Target: succinate dehydrogenase flavin-adding protein, antitoxin of the CptAB toxin-antitoxin system, from Alphaproteobacteria.

Target sequence: MLNPQQNVTAMPQFDAPGFIEPAIDENEPIKIRRKRLKFRSWHRGIKEADILLGHFADGHLDGLDDGQLDRYENLLREPDIRIVAWITKDTPVPEYLQNDVMDMLQALDYLKIIK

Starting nanobody, numbered sequentially along the chain: EVQLQASGGGFVQPGGSLRLSCAASGYTFGINAVGWFRQAPGKEREFVSAINWGGGVRTYYADSVKGRFTISRDNSKNTVYLQMNSLRAEDTATYYCAPALSPLLARFPEFVRYWGQGTQVTVSS

Folding the sequences together gives this model.
Amino acid sequence: MLNPQQNVTAMPQFDAPGFIEPAIDENEPIKIRRKRLKFRSWHRGIKEADILLGHFADGHLDGLDDGQLDRYENLLREPDIRIVAWITKDTPVPEYLQNDVMDMLQALDYLKIIK
Amino acid sequence: EVQLQASGGGFVQPGGSLRLSCAASGYTFGINAVGWFRQAPGKEREFVSAINWGGGVRTYYADSVKGRFTISRDNSKNTVYLQMNSLRAEDTATYYCAPALSPLLARFPEFVRYWGQGTQVTVSS
Repeated sequence: MLNPQQNVTAMPQFDAPGFIEPAIDENEPIKIRRKRLKFRSWHRGIKEADILLGHFADGHLDGLDDGQLDRYENLLREPDIRIVAWITKDTPVPEYLQNDVMDMLQALDYLKIIK
Repeated sequence: EVQLQASGGGFVQPGGSLRLSCAASGYTFGINAVGWFRQAPGKEREFVSAINWGGGVRTYYADSVKGRFTISRDNSKNTVYLQMNSLRAEDTATYYCAPALSPLLARFPEFVRYWGQGTQVTVSS
């Protein structure tokens, strides 16, 4: 090792897209779509994304209309590191992702907060 | 792997003050925030305060400590401080600091990967 005192536990950071979500299937029954999106929300590439998106999906996905599901599914195409940074307001949300679904994600009401 | 070491605990009378330190040692890549939590015997671990590590200052406080505790940082020393004033018996606990990828996420214990040793604060007459 170049630095014998170094303890590296951080996950690699990705700025480029990793996994690309399939195109939206307009014929998919909504029950199947919601189940698939909940699964995809819980199975991300980093722990923080799993927790944020998974709890959001469990708490909100059943209440989203088709357009909101489209916006959410399109967000899932982005790299997980960027998604987390947008939800936490650590980086500005790009204009094409500024929408009601992003507002819901940024509200964080789907996480339990210890008072 | 990054290591955060909490220190500065001790015994203090009600109404007194203590200053806790959370010093980073080893490689700190990927840490953007530090959260303080505490756990009294027989109780669940609870959030106390959080601060971002770099950029503009963002801080968060649990309702139970607002106005009495102040979180701050000294980036030159890789250290976060928790100034605890007007201490009460219910503040007695082991205090832990934990890293997070984001200051907002530092408020939620679900995101903590590893809990360090912590430092004991005892407030008694």

The structures and binding effects below, however plausible, were computed rather than measured.

## Variant 1

The binder mutations were Phe29→Leu in CDR1 and Arg58→Ser in CDR2. Phe29 had no lasting target contact, while Arg58 formed a salt bridge with target Asp90. My read on the pair was a probable loss in predicted affinity, so the starting design stayed. Neither new residue engaged the target. Losing the positive charge opposite Asp90 was the likelier cause, though it was not tested alone.

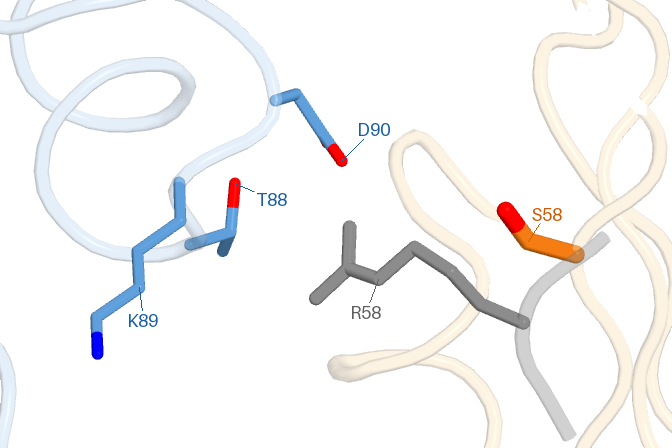
Binder Arg58→Ser beside target Thr88, Lys89 and Asp90, with the old side chain gray, the new one orange and target residues blue. Only one of the repeated predictions is pictured each time, with dashes for its possible hydrogen bonds; the text follows the consensus of the predictions, so the two can differ.

## Variant 2

Tyr27→Val changed a CDR1 residue with no stable contact, and Arg113→Gln changed a CDR3 residue that grazed target Lys47. The predicted effect on binding was detrimental, and both were dropped. Val27 made no stable contact either, and Gln113 still grazed Lys47, so the contacts did not explain the loss.

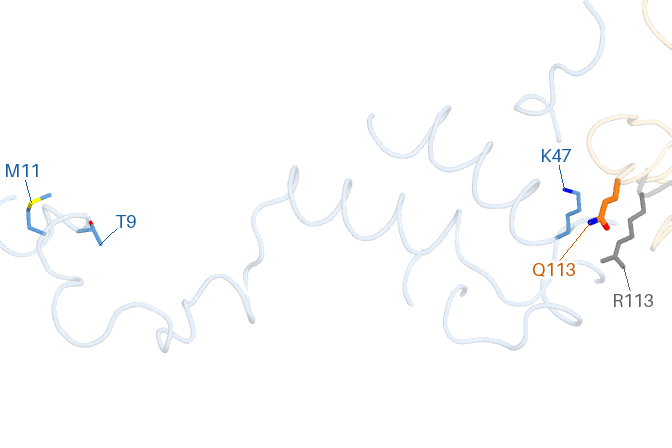
Binder Arg113→Gln near target Thr9, Met11 and Lys47.

## Variant 3

Gly26→Met, at a noncontacting CDR1 position, was paired with Arg58→Tyr, at the partner of target Asp90. Binding was expected to decrease relative to the starting design, which remained in place. The variant could not be placed reliably on the target. As with serine, tyrosine removed the charge at binder position 58, again suggesting that the salt bridge mattered.

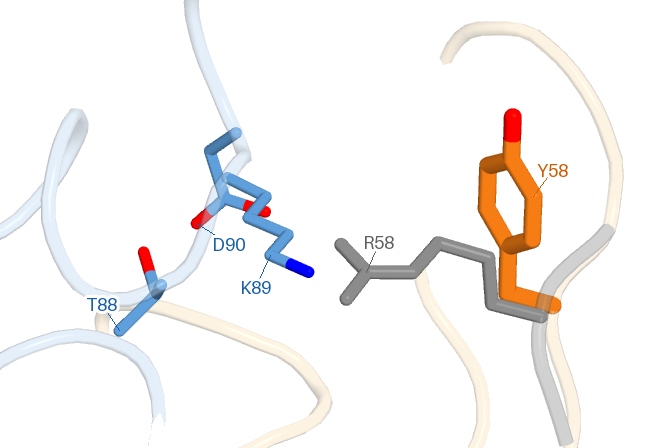
Binder Arg58→Tyr with target Thr88, Lys89 and Asp90.

## Variant 4

Leu104→Pro and Phe108→Tyr both lay in CDR3. Binder Leu104 had rested against target Thr88 and Leu108, and binder Phe108 against target Leu111 and Ile113. I read the prediction as a probable gain in affinity, and this became the best design so far.

Pro104 kept only target Thr88, and Tyr108 only target Leu111, so added contacts could not account for the gain. Proline restricts the backbone and may have steadied the loop, but its effect was not separated from the tyrosine's.

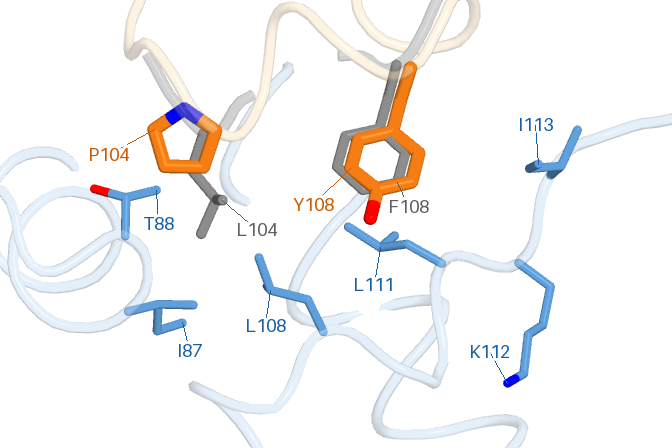
Binder Leu104→Pro and Phe108→Tyr among target Thr88, Leu108, Leu111 and Ile113.

## Variant 5

Pro103→Ala replaced a CDR3 residue that brushed target Asp90, while Tyr108→Phe reverted the ring lying on target Leu111. The computed effect on binding was favorable, and both were carried forward.

Ala103 had no persistent contact, and Phe108 lay against target Leu111, Lys112 and Ile113. Binder Arg58 gained a hydrogen bond to the backbone of target Thr88, while binder Arg113 left target Lys47. Removing one of the adjacent prolines may have let the loop settle better, although the reversion could also have contributed.

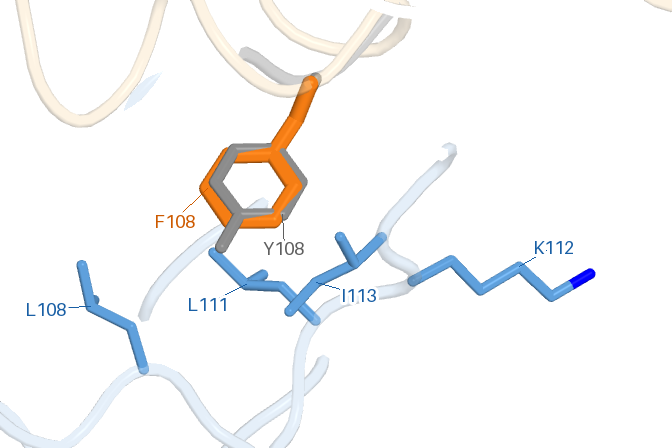
Binder Tyr108→Phe beside target Leu108, Leu111, Lys112 and Ile113.

## Variant 6

The CDR3 mutations were Glu110→Gln and Phe111→Leu. Glu110 had touched target Ile51 and hydrogen-bonded to His55, and Phe111 had nestled among target Glu48, Ile51, Leu52 and Leu111. Binding was expected to fall sharply relative to the best design so far, and neither was kept.

Gln110 bonded instead to the backbone of target Lys112, and the binder's new leucine reached only target Ile51. It probably covered this largely hydrophobic patch less well than the ring had, though losing the His55 bond may also have counted.

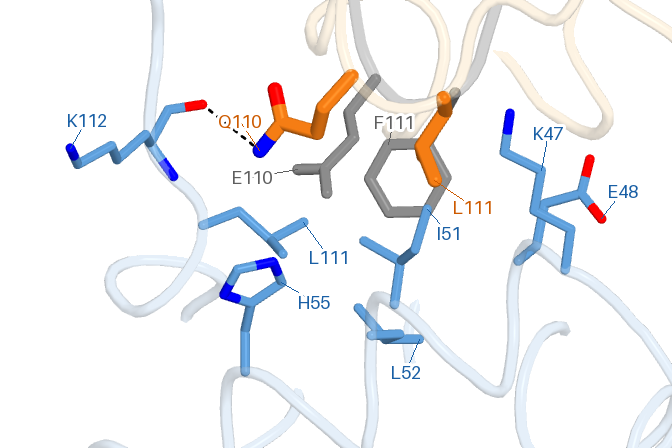
Binder Glu110→Gln and Phe111→Leu with target Glu48, Ile51, Leu52, His55, Leu111 and Lys112.

## Variant 7

Phe108→Leu and Phe111→Leu replaced both CDR3 phenylalanines. The first had covered target Leu111, Lys112 and Ile113, and the second target Glu48, Ile51, Leu52 and Leu111. My read was probably no real difference in predicted affinity, and variant 5 stayed.

The binder shifted, putting its Leu108 on target Ile113 and its Leu111 on target Lys47, Glu48 and Ile51. Binder Leu101 picked up target Val84, and binder Arg107 picked up Ile113. Meanwhile binder Glu110 left target Ile51, and binder Val112 lost a backbone hydrogen bond to Lys47. The new contacts may have offset the losses, making leucine tolerable in this setting.

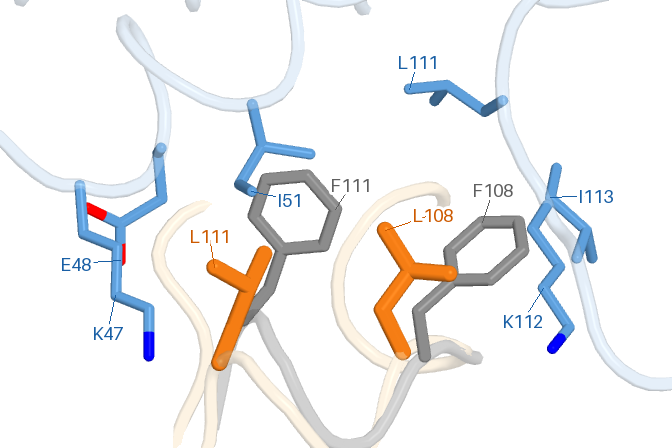
Binder Phe108→Leu and Phe111→Leu near target Lys47, Glu48, Ile51 and Ile113, with the old binder laid onto the new pose.

## Variant 8

Leu105→Val shortened a CDR3 side chain touching target Glu48, Leu52 and Thr88, and Phe111→Trp enlarged the ring on target Glu48, Ile51, Leu52 and Leu111. The modelled effect on binding was severely detrimental, and the pair was discarded. No trustworthy bound arrangement emerged. Valine may have been too short, or tryptophan too bulky, for the surface these positions shared.

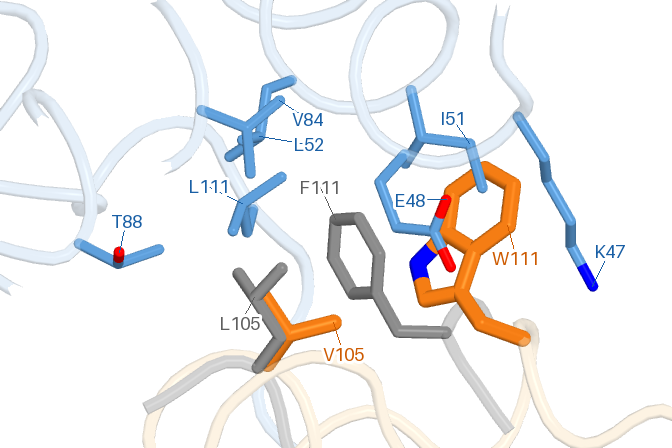
Binder Leu105→Val and Phe111→Trp, laid onto the earlier pose, near target Glu48, Ile51, Leu52 and Thr88.

## Variant 9

Phe108→Tyr was combined with Pro109→Leu in CDR3. Phe108 had contacted target Leu111, Lys112 and Ile113, and Pro109 had leaned on target Ile114. Binding was expected to increase, and this variant became the best design so far.

In a shifted pose, Tyr108 met target Leu108, Leu111 and Ile113. Leu109 lay against target Lys112 and Ile114 and formed a main-chain hydrogen bond with Lys112, while binder Arg107 formed another with Ile114. Framework Phe37 reached target Ile114, and binder Leu105 reached target Leu108. In exchange, binder Arg58 and Ser102 let go of target Thr88, and binder Leu101 left Glu48.

Unlike proline, leucine has a backbone NH, which plausibly helped CDR3 pair with the target's C-terminal tail. The tyrosine's share of the gain remained unresolved.

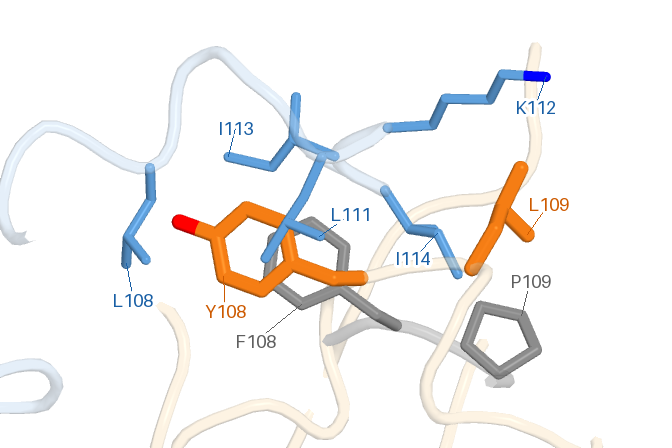
Binder Phe108→Tyr and Pro109→Leu along target Leu108, Leu111, Lys112, Ile113 and Ile114.

## Variant 10

The binder received Leu105→Tyr and Tyr108→Val. Leu105 had sat against target Leu52, Thr88 and Leu108, and Tyr108 against target Leu108, Leu111 and Ile113. I read this as a probable large loss in predicted affinity, and variant 9 stayed. The complex was too uncertain to assign contacts. A ring at 105 may have crowded the site, while valine at 108 may have left hydrophobic surface uncovered.

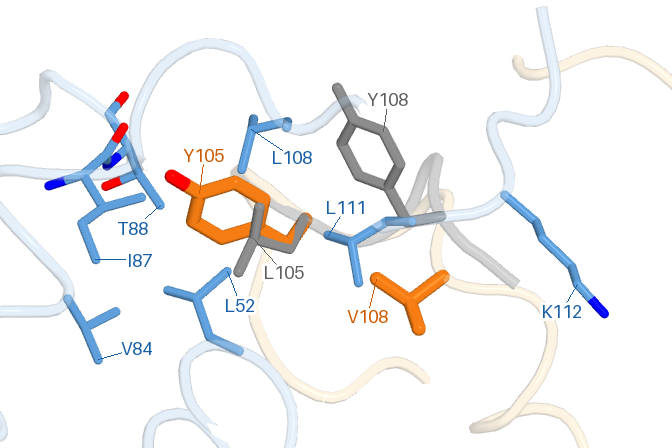
Binder Leu105→Tyr and Tyr108→Val, laid onto the earlier pose, with target Leu52, Thr88, Leu108 and Leu111.

## Variant 11

Trp53→Leu and Gly55→Thr altered CDR2 residues that had no sustained contact with the target. The predicted effect on binding was neutral, and they were not adopted. Neither replacement engaged the target, consistent with this part of the loop lying outside the interface.

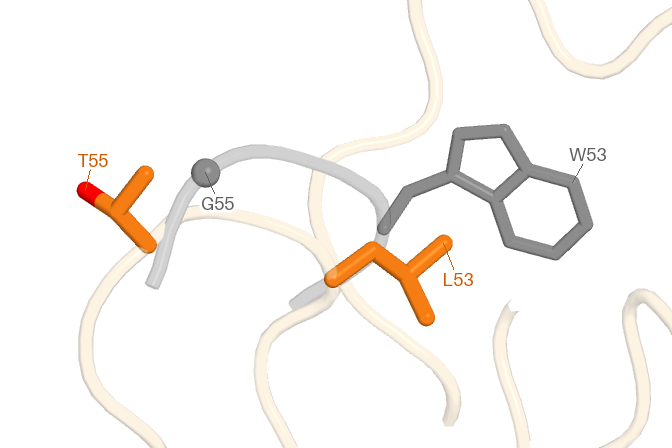
Binder Trp53→Leu and Gly55→Thr, with no target residue close enough to draw.

## Variant 12

Leu105→Tyr was paired with Phe111→Asn in CDR3. The leucine had touched target Leu52, Thr88 and Leu108, and the phenylalanine target Glu48, Ile51, Leu52 and Leu111. Binding was expected to drop far below that of the best design so far, which was retained. No dependable pose was found. Small, polar asparagine probably suited the hydrophobic patch poorly, and the tyrosine could again have caused crowding.

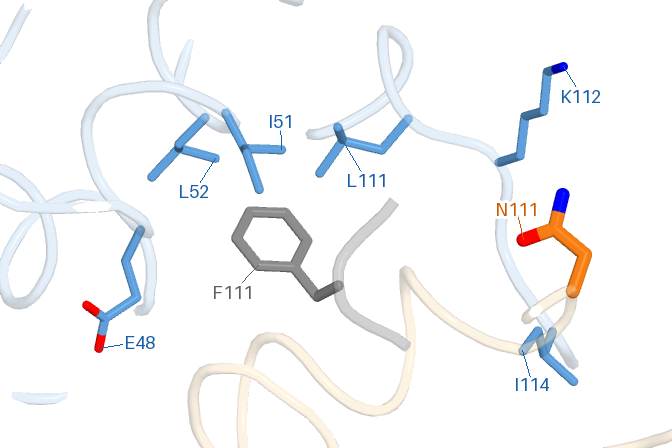
Binder Phe111→Asn, laid onto the earlier pose, facing target Glu48, Ile51, Leu52 and Leu111.

## Variant 13

Ser102→Phe enlarged a CDR3 residue that skimmed target Glu48, and Phe111→Glu replaced the ring lying on Glu48 and the nearby hydrophobic residues. My read was a probable steep loss in computed affinity, and neither was kept. The binder's position was left uncertain. A carboxylate at 111 would be costly to bury and might repel target Glu48, though the added bulk at 102 could not be cleared of blame.

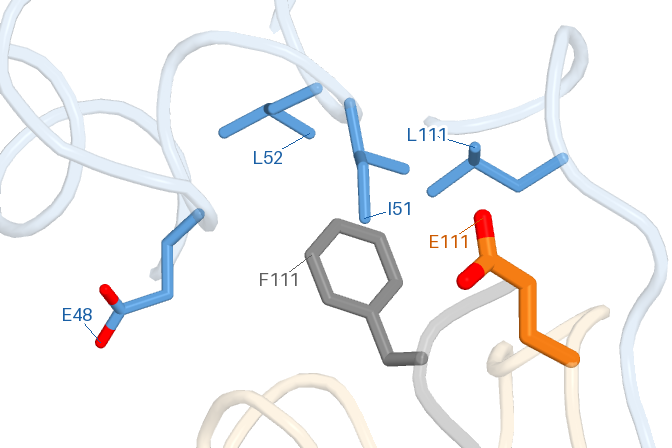
Binder Phe111→Glu, laid onto the earlier pose, beside target Glu48, Ile51, Leu52 and Leu111.

## Variant 14

Ser102→Gly and Phe111→Gly removed the same binder side chains, one at the edge of target Glu48 and the other on the patch around Ile51. The predicted effect on binding was strongly unfavorable, and both were dropped. No convincing complex formed in the prediction. Glycine presumably left the patch bare and made CDR3 more flexible.

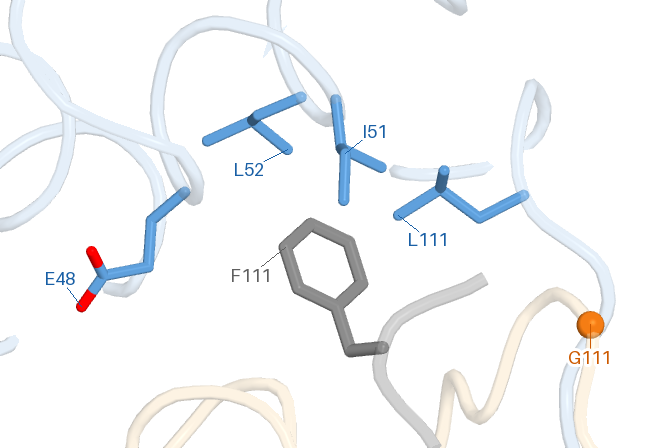
Binder Phe111→Gly, laid onto the earlier pose, opposite target Glu48, Ile51, Leu52 and Leu111.

## Variant 15

The binder mutations were Tyr108→Phe and Phe111→Leu. Tyr108 had covered target Leu108, Leu111 and Ile113, and Phe111 target Glu48, Ile51, Leu52 and Leu111. Binding was expected to decrease greatly, so variant 9 stayed.

The pose moved. Phe108 touched target Leu111 and Ile114, while the new leucine touched target Lys47, Glu48 and Ile51. The Thr88 and Glu48 contacts surrendered in variant 9 returned, but those gained there by binder Phe37, Leu105 and Arg107 disappeared. Since Phe111→Leu had been tolerated in variant 7, its cost seemed to depend on the surrounding residues and the resulting pose.

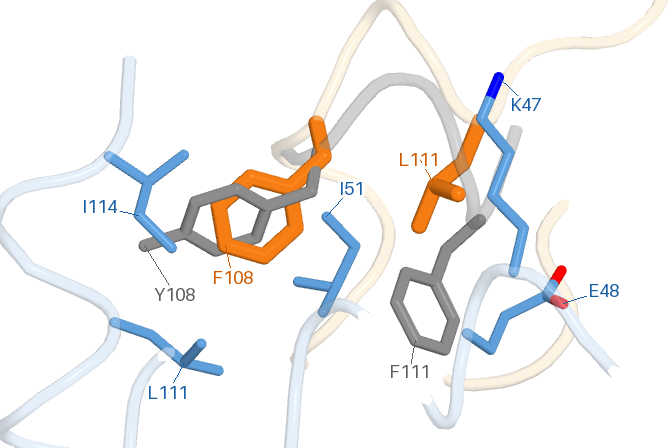
Binder Tyr108→Phe and Phe111→Leu near target Lys47, Glu48, Ile51, Leu111 and Ile114, with the old binder laid onto the new pose.

## Variant 16

Asn32→Asp changed a CDR1 residue in faint contact with target Glu48, and Tyr108→Leu replaced the ring on target Leu108, Leu111 and Ile113. I read the prediction as a probable major loss in affinity, and the pair was set aside. The new contacts could not be established. Leucine at binder position 108 had been tolerated in variant 7, so the newer pose may have relied more on the ring, or Asp32 may have repelled Glu48.

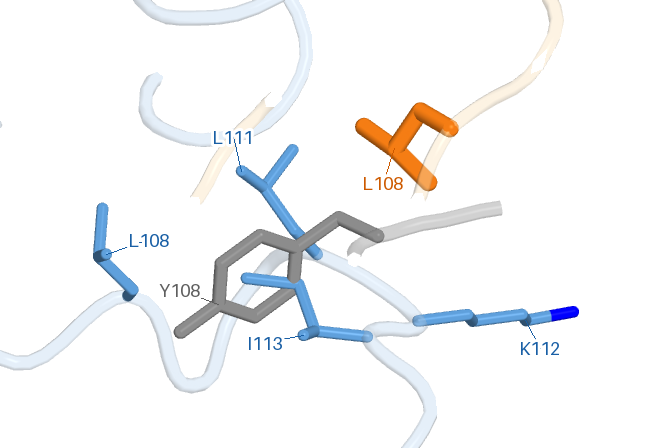
Binder Tyr108→Leu with target Leu108, Leu111, Lys112 and Ile113.

## Variant 17

Pro104→Asn replaced the CDR3 proline resting on target Thr88, and Tyr108→Pro replaced the ring on target Leu108, Leu111 and Ile113. The computed effect on binding was highly detrimental, and neither was retained. The binder had no reliable placement. Moving the proline may have distorted the loop, besides removing the aromatic surface that met the target's tail.

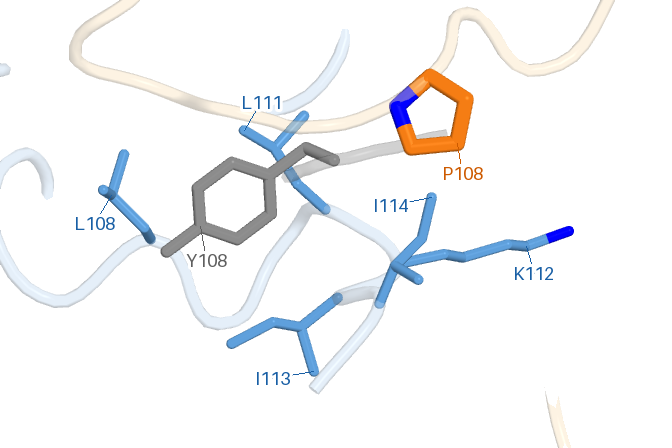
Binder Tyr108→Pro, laid onto the earlier pose, near target Leu108, Leu111, Ile113 and Ile114.

## Final design

Variant 9 was the best overall and was predicted to bind far better than the start. It carried Pro103→Ala, Leu104→Pro, Phe108→Tyr and Pro109→Leu, and its interface was modelled with confidence.

Final sequence: EVQLQASGGGFVQPGGSLRLSCAASGYTFGINAVGWFRQAPGKEREFVSAINWGGGVRTYYADSVKGRFTISRDNSKNTVYLQMNSLRAEDTATYYCAPALSAPLARYLEFVRYWGQGTQVTVSS

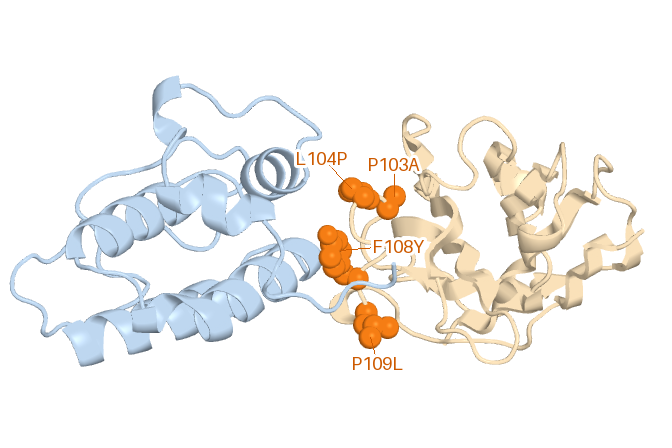
The final complex, with the target pale blue, the binder pale orange and side chains that differ from the start as orange spheres.

The predictions favored a largely hydrophobic CDR3 spanning the target's Glu48–His55 helical face and its C-terminal tail. Binder position 111 did best as phenylalanine, covering target Glu48, Ile51, Leu52 and Leu111, and position 105 as leucine against target Leu52, Thr88 and Leu108. Position 108 suited tyrosine or phenylalanine. The best loop had proline at 104, on target Thr88, and leucine at 109, with the backbones of 107 and 109 bonded to the tail.

Around this core, binder Glu110 met target His55 and Lys112, and framework Phe37, Phe47 and Trp115 gathered around target Ile114. Target Asp90 took a salt bridge from binder Arg58 and a hydrogen bond from binder Tyr60.

The predictions disfavored variants that removed the charge at binder position 58, resized 105, put valine or proline at 108, or made 111 polar, charged, tiny or oversized. Leucine at 108 or 111 was tolerated only when both came together in a shifted pose. Because every variant carried paired mutations, these preferences for single positions remained inferences.